# Fitting a nanobody to the helices and strands of RaiA

This site on the ribosome-associated translation inhibitor RaiA, from the Parcubacteria group, poses a problem of mixed chemistry. Aliphatic and aromatic side chains lie among lysines and acidic residues, so a binder has to cover nonpolar surface while accommodating charges of both signs.

Target sequence: MNINIKATNIELTPQIKDYVNEKISCLDRYFNNIIEARVEIGVDSKHHQKGEIFFCEANIKVPGKILRIRKGAKKLLKAIDKTKDHGKVVLRRHKEKIQGRPSKENQKAEERMEEIENEE

Starting nanobody: QVQLQESGGGLVQAGGSLRLSCAASGSASIAVQMDWDRQAPGKQRELVATILGNVGRIYADSVKGRFTISRDNAKNTVYLQMNSLKPEDTAVYYCNAHVLTSTGRYGDYWGQGTQVTVSS

Predicted structure:
Amino acid sequence: MNINIKATNIELTPQIKDYVNEKISCLDRYFNNIIEARVEIGVDSKHHQKGEIFFCEANIKVPGKILRIRKGAKKLLKAIDKTKDHGKVVLRRHKEKIQGRPSKENQKAEERMEEIENEE
Amino acid sequence: QVQLQESGGGLVQAGGSLRLSCAASGSASIAVQMDWDRQAPGKQRELVATILGNVGRIYADSVKGRFTISRDNAKNTVYLQMNSLKPEDTAVYYCNAHVLTSTGRYGDYWGQGTQVTVSS
């Protein structure tokens, strides 16, 4: 997939760029037809929330839809990790939706896996 | 393993200056994010300044224009230049490093802190 990175209120260093590319490119494992990912990382300097001043937002373009994930954290790399982890969940759900709904047992298993990941 | 050593704290009169240093040693990893936090007695720890890479600098509103964070990659050291100090700046200052290891995992490391006392 094509990965486009925008930095807001921070400078995009090579180390950060490489980390975003590495983490977001892993999403190809969960959905075959990702067209592009537009990733924004940075700080919302006007509305600092206690403990979550860094954000990562991914707008993942797939055929017919854009899937948006946004996560905040105290550390930029953690925000990127959280966005990749949730992107995997969102892409898996979308794949299920376009290929037809699996059996109710499969849907329950996926929901329980998501609950476990979110509790972490 | 990364170890952080803060230095440069002390007693200074209001209006004075101090420069804090935080030297990282141990693993050959390069810190992606370096923070200075502070904690005054009876108060919550607060972010003072962050540097992402070499140039992405973020400051708490209370220190903007007075404090400057910088780093020297050759020495693996981050600095906090504190000018126009006020009694409100009295706190223990902590260095925090977010380091990407060679295995693609990251570590979050803290120094033991250095006391800054600003007398009126």

All structures and binding outcomes here come from computation, and none has been measured. Numbering runs sequentially along each chain, not by an antibody scheme. Every change is made in the nanobody, and each variant is compared with the template, the best design so far.

## 1. V55G

V55G ranks worse than the starting design. In CDR2, the valine rests against the target's E11, and with glycine the complex cannot be modelled reliably. Lost contact or a looser backbone could be responsible.

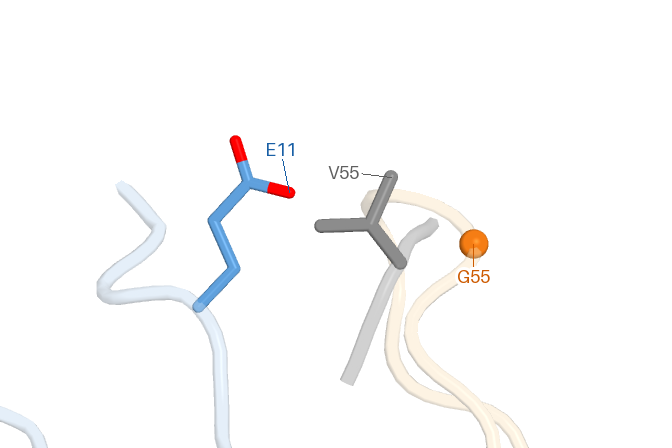
V55G beside the target's E11, with the old side chain in gray, the new in orange and target residues in blue. Each close-up shows one of several predicted models, with close polar atoms joined by dashes; only those that persist from model to model count as bonds in the text.

## 2. L52I

The calculation is indifferent to L52I. This CDR2 leucine lies against the target's I10, F54 and L76, whereas isoleucine, branching nearer the backbone, keeps only F54. The contacts do not explain why that costs so little. The template keeps leucine.

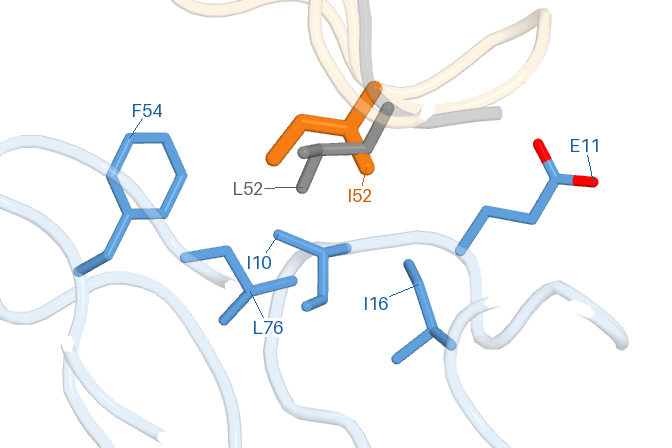
L52I with the target's I10, E11, I16, F54 and L76.

## 3. Y106R

Y106R is predicted to bind more tightly and becomes the template. The CDR3 tyrosine lies against the target's Y19 and K78 and hydrogen-bonds to D81. Arginine forms a salt bridge with D81, hydrogen-bonds to Y19 and packs against Y19 and L77. Its combination of a long aliphatic stem and a charged tip probably suits this partly nonpolar, partly acidic patch.

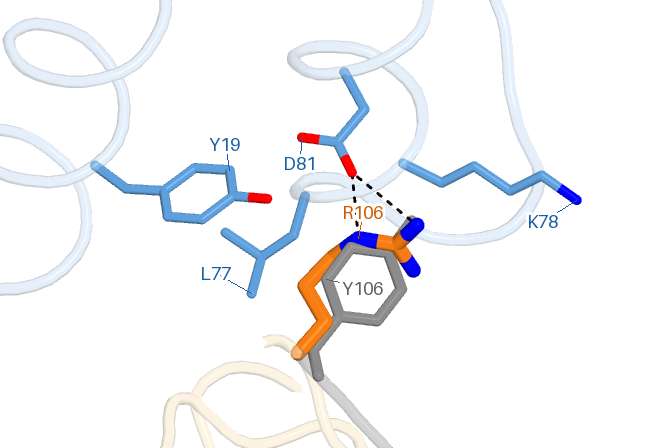
Y106R with the target's Y19, L77, K78 and D81.

## 4. N96W

The calculation disfavors N96W. The CDR3 asparagine hydrogen-bonds to the target's K75, and the tryptophan variant has no dependable placement. An indole cannot replace the amide oxygen as an acceptor, and may also be too bulky here.

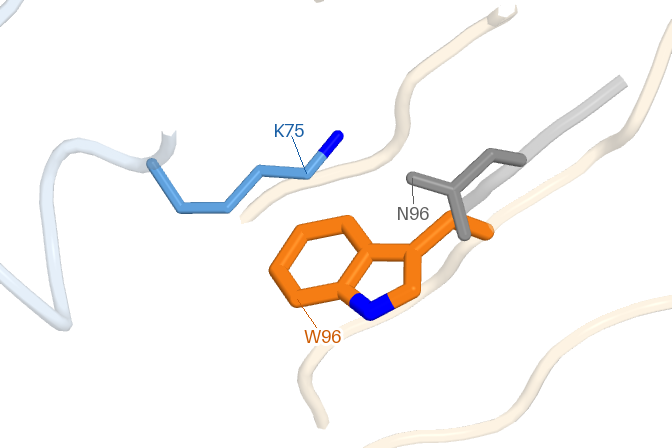
N96W beside the target's K75.

## 5. I30F

I30F leaves the ranking about where it was and is not kept. Either side chain at this CDR1 position only grazes the target's Q15, so the ring apparently finds little to cover.

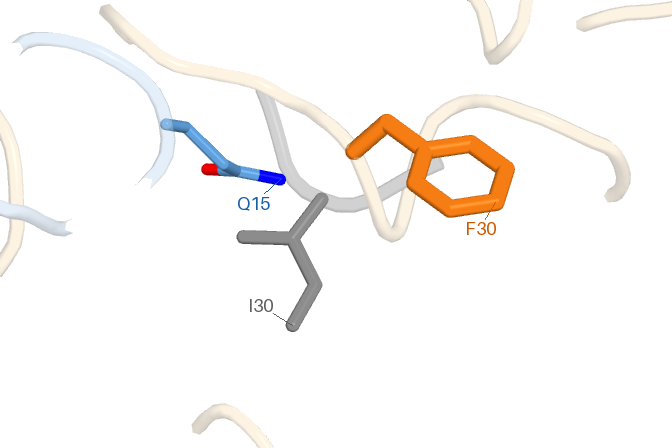
I30F beside the target's Q15.

## 6. I58M, L100F and R106E

Together, I58M, L100F and R106E are computed to be unfavorable. In the template, I58 covers the target's strand residues V43, I53 and F54, while L100 meets its helical Q15, Y19 and L77. The variant yields no trustworthy complex. Glutamate at 106 would put a negative charge by the target's D81, a plausible liability, but the three effects cannot be separated.

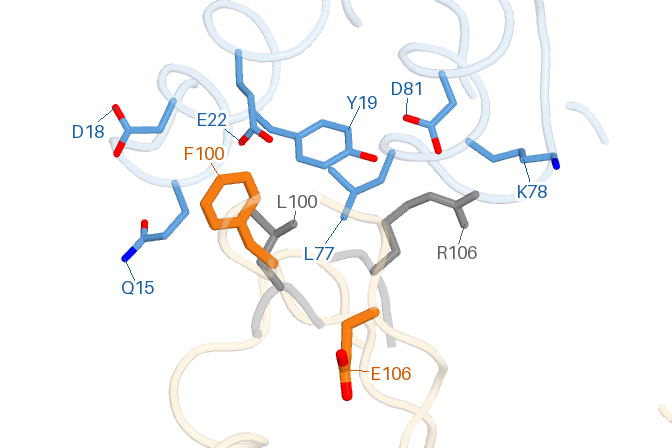
R106E and L100F with target residues including Q15, Y19, L77 and D81.

## 7. G104P

G104P ranks level with the template, which stays as it is. The CDR3 glycine just brushes the target's Y19. Proline meets its E22 and K23, with a backbone hydrogen bond to K23, and the neighboring binder residue T103 also reaches E22. The added contact brings no evident gain.

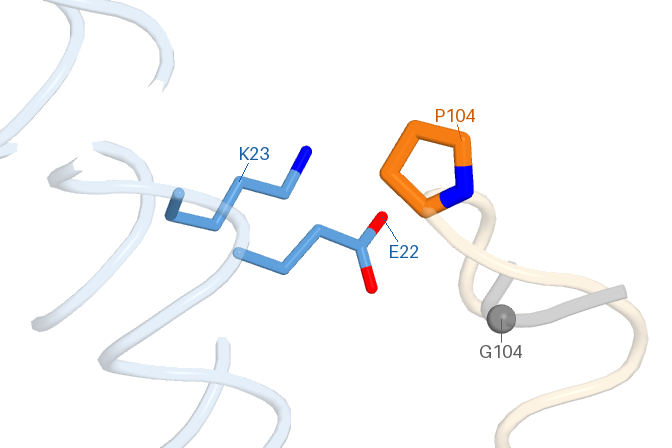
G104P with the target's E22 and K23.

## 8. I30Q, V32M and L100F

The combination of I30Q, V32M and L100F ranks far worse, and its binding geometry is unresolved. In the template, I30 is peripheral, but V32 sits against the target's I16 and L77, and L100 shares L77. Two larger side chains may crowd that helical surface, though no single change can be blamed.

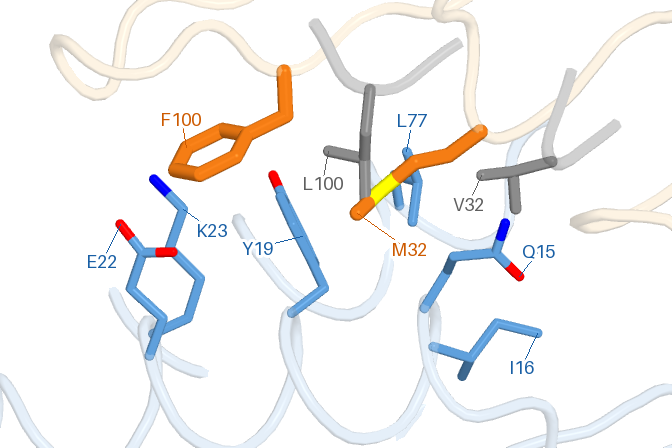
V32M and L100F with target residues including Q15, I16, Y19 and L77.

## 9. Q33E

Q33E is predicted to bind much more weakly. The CDR1 glutamine lies against the target's F54 and K75 and hydrogen-bonds to the backbone of K74 and L76. With glutamate, no reliable arrangement emerges. An acid might look attractive beside lysines, but a carboxylate cannot donate hydrogen bonds as an amide does and is costly to bury. Either could explain the loss.

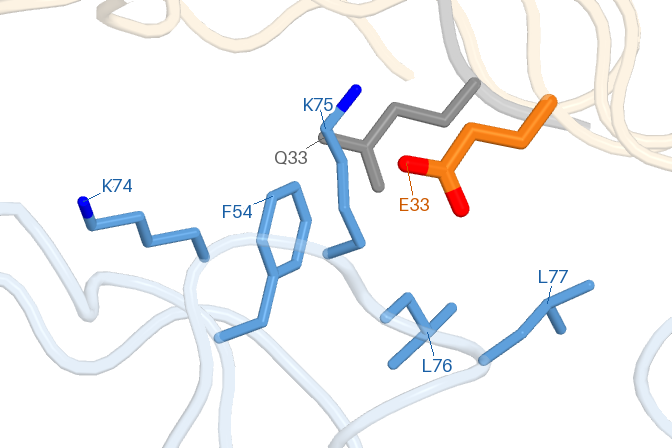
Q33E with the target's F54, K74, K75, L76 and L77.

## 10. T101S

T101S is predicted to be harmless, without improving on the template. Neither side chain at this CDR3 position makes lasting contact with RaiA, so the missing methyl group presumably matters little.

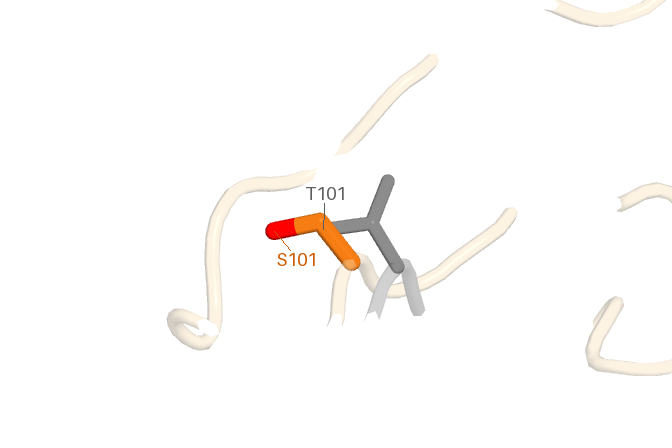
T101S, with no target residue near enough to be drawn.

## 11. A28N, V32I and H98D

A28N, V32I and H98D together rank far better, and all three enter the template. Position 28 stays clear of the target. I32 keeps valine's contacts with the target's I16 and L77 and adds Q15. D98 gives up histidine's contact with L77 but remains against K75. Meanwhile, the binder's R106 comes close to the like-charged K78 of the target.

Fuller packing at 32 and a negative charge near the target's lysines are both reasonable explanations, although D98 shows no salt bridge and none of the changes is tested alone.

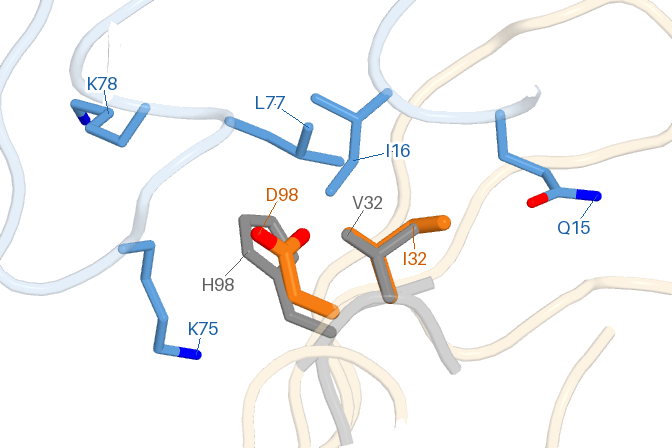
V32I and H98D with the target's Q15, I16, K75, L77 and K78.

## 12. L100V

With L100V the ranking hardly moves, and leucine is retained. The shorter valine keeps the target's Y19 but loses L77. The binder's R106 also loses both its salt bridge to D81 and its proximity to K78. Those effects may offset each other, but the bridge does not appear indispensable.

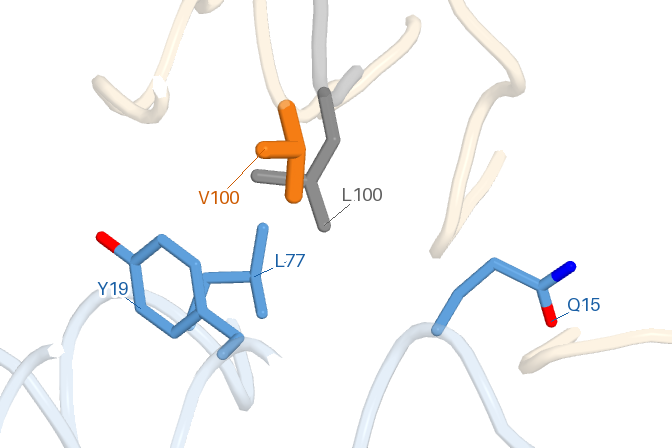
L100V with the target's Q15, Y19 and L77.

## 13. L52F, L100K and R106K

The calculation strongly disfavors L52F, L100K and R106K in combination, and finds no convincing complex. A ring replaces the leucine that fits among the target's I10, F54 and L76, a charge replaces the leucine on Y19 and L77, and an amine replaces the guanidinium paired with D81. Any of these could contribute.

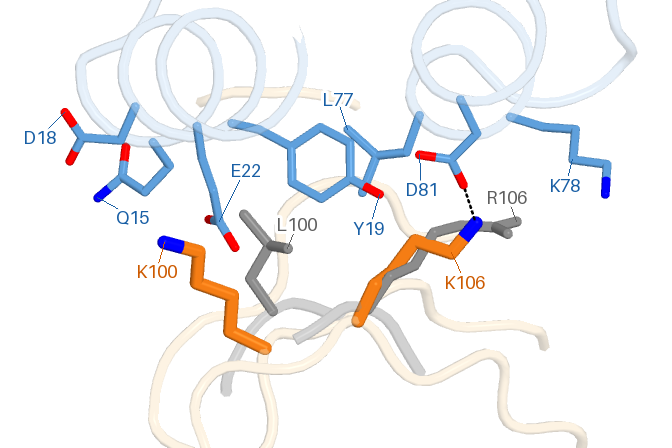
R106K and L100K with target residues including Y19, L77, K78 and D81.

## 14. G104K

G104K is computed to be neutral and is not carried forward. Glycine skims the target's Y19, and lysine only skims D18 and Y19, forming no salt bridge despite the nearby acid.

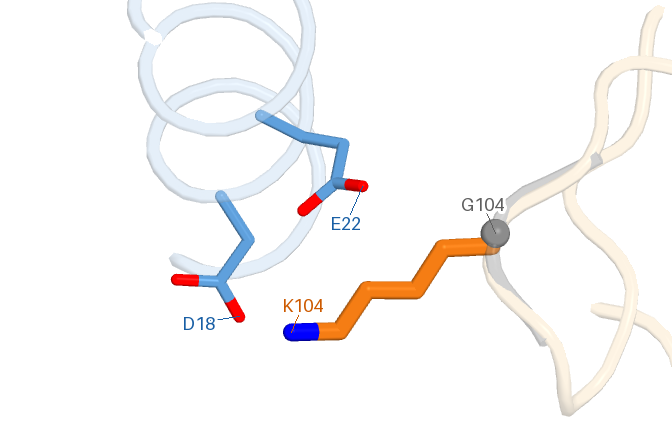
G104K with the target's D18 and E22.

## 15. G56A

G56A is favored by the calculation and joins the template. This CDR2 glycine has no persistent contact, whereas alanine lightly touches the target's loop residues N9 and I10. So little contact hardly explains the gain, and alanine may also help by restricting the backbone.

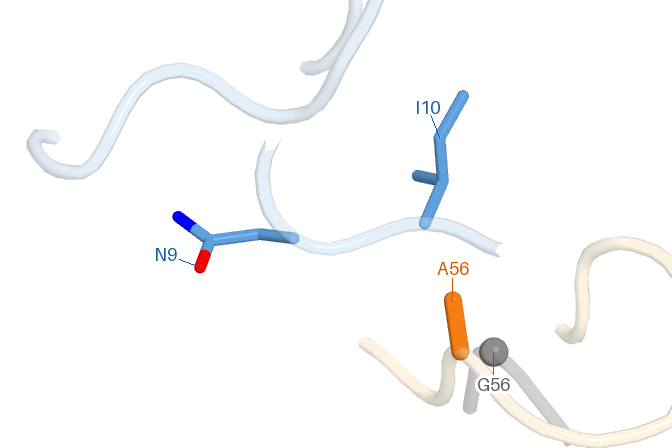
G56A with the target's N9 and I10.

## 16. I30F, A56G and G104P

Combining I30F, A56G and G104P is predicted to be harmful, so the template stands. F30 loses isoleucine's contact with the target's Q15, and G56 no longer touches N9 or I10. P104 meets the target's Y19, E22 and K23, and the binder's T103 reaches E22. Elsewhere, the binder's T50 loses the target's F54, and I58 loses I53.

I30F and G104P were each neutral on an earlier template, which casts suspicion on the return to glycine at 56, but this variant does not isolate it.

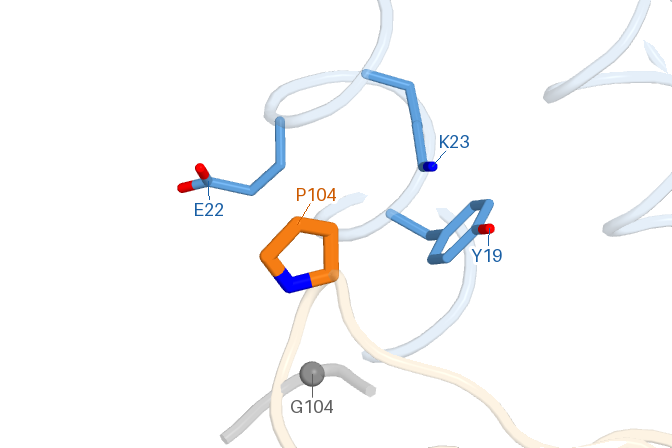
G104P with the target's Y19, E22 and K23.

## The resulting design

The best design is variant 15, carrying A28N, V32I, G56A, H98D and Y106R. It ranks far better than the start, and its interface is predicted with confidence.

Final nanobody: QVQLQESGGGLVQAGGSLRLSCAASGSNSIAIQMDWDRQAPGKQRELVATILGNVARIYADSVKGRFTISRDNAKNTVYLQMNSLKPEDTAVYYCNADVLTSTGRRGDYWGQGTQVTVSS

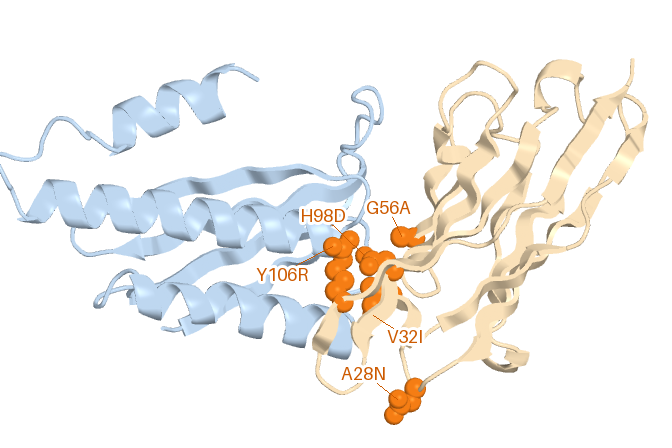
The final complex, with the target in pale blue, the binder in pale orange and side chains that differ from the start as orange spheres.

## What this target wants

The predictions favor aliphatic side chains over two nonpolar patches. The binder's I32 and L100 cover the target's Q15 and L77, extending to I16 and Y19 respectively. Its L52, I58 and framework L47, together with T50, cover the surface formed by the target's I10, V43, I53, F54 and L76.

Around the target's K75, the calculation favors precise polar partners: Q33 as a neutral amide that reaches the backbone, N96 for a hydrogen bond and D35 for a salt bridge. D35 is never varied, and D98 has support only as part of a combination. Arginine is preferred to tyrosine at binder position 106, beside the target's L77 and D81. In CDR2, valine at 55 and alanine at 56 are each favored over glycine.

The clearest things to avoid are glutamate at 33, tryptophan at 96 and glycine at 55. Phenylalanine or lysine at 100 appears only in disfavored combinations, so both are suspect but unproven. Binder positions 30, 101 and 104 tolerate the single changes tried, and extra contact from 104 brings no predicted advantage.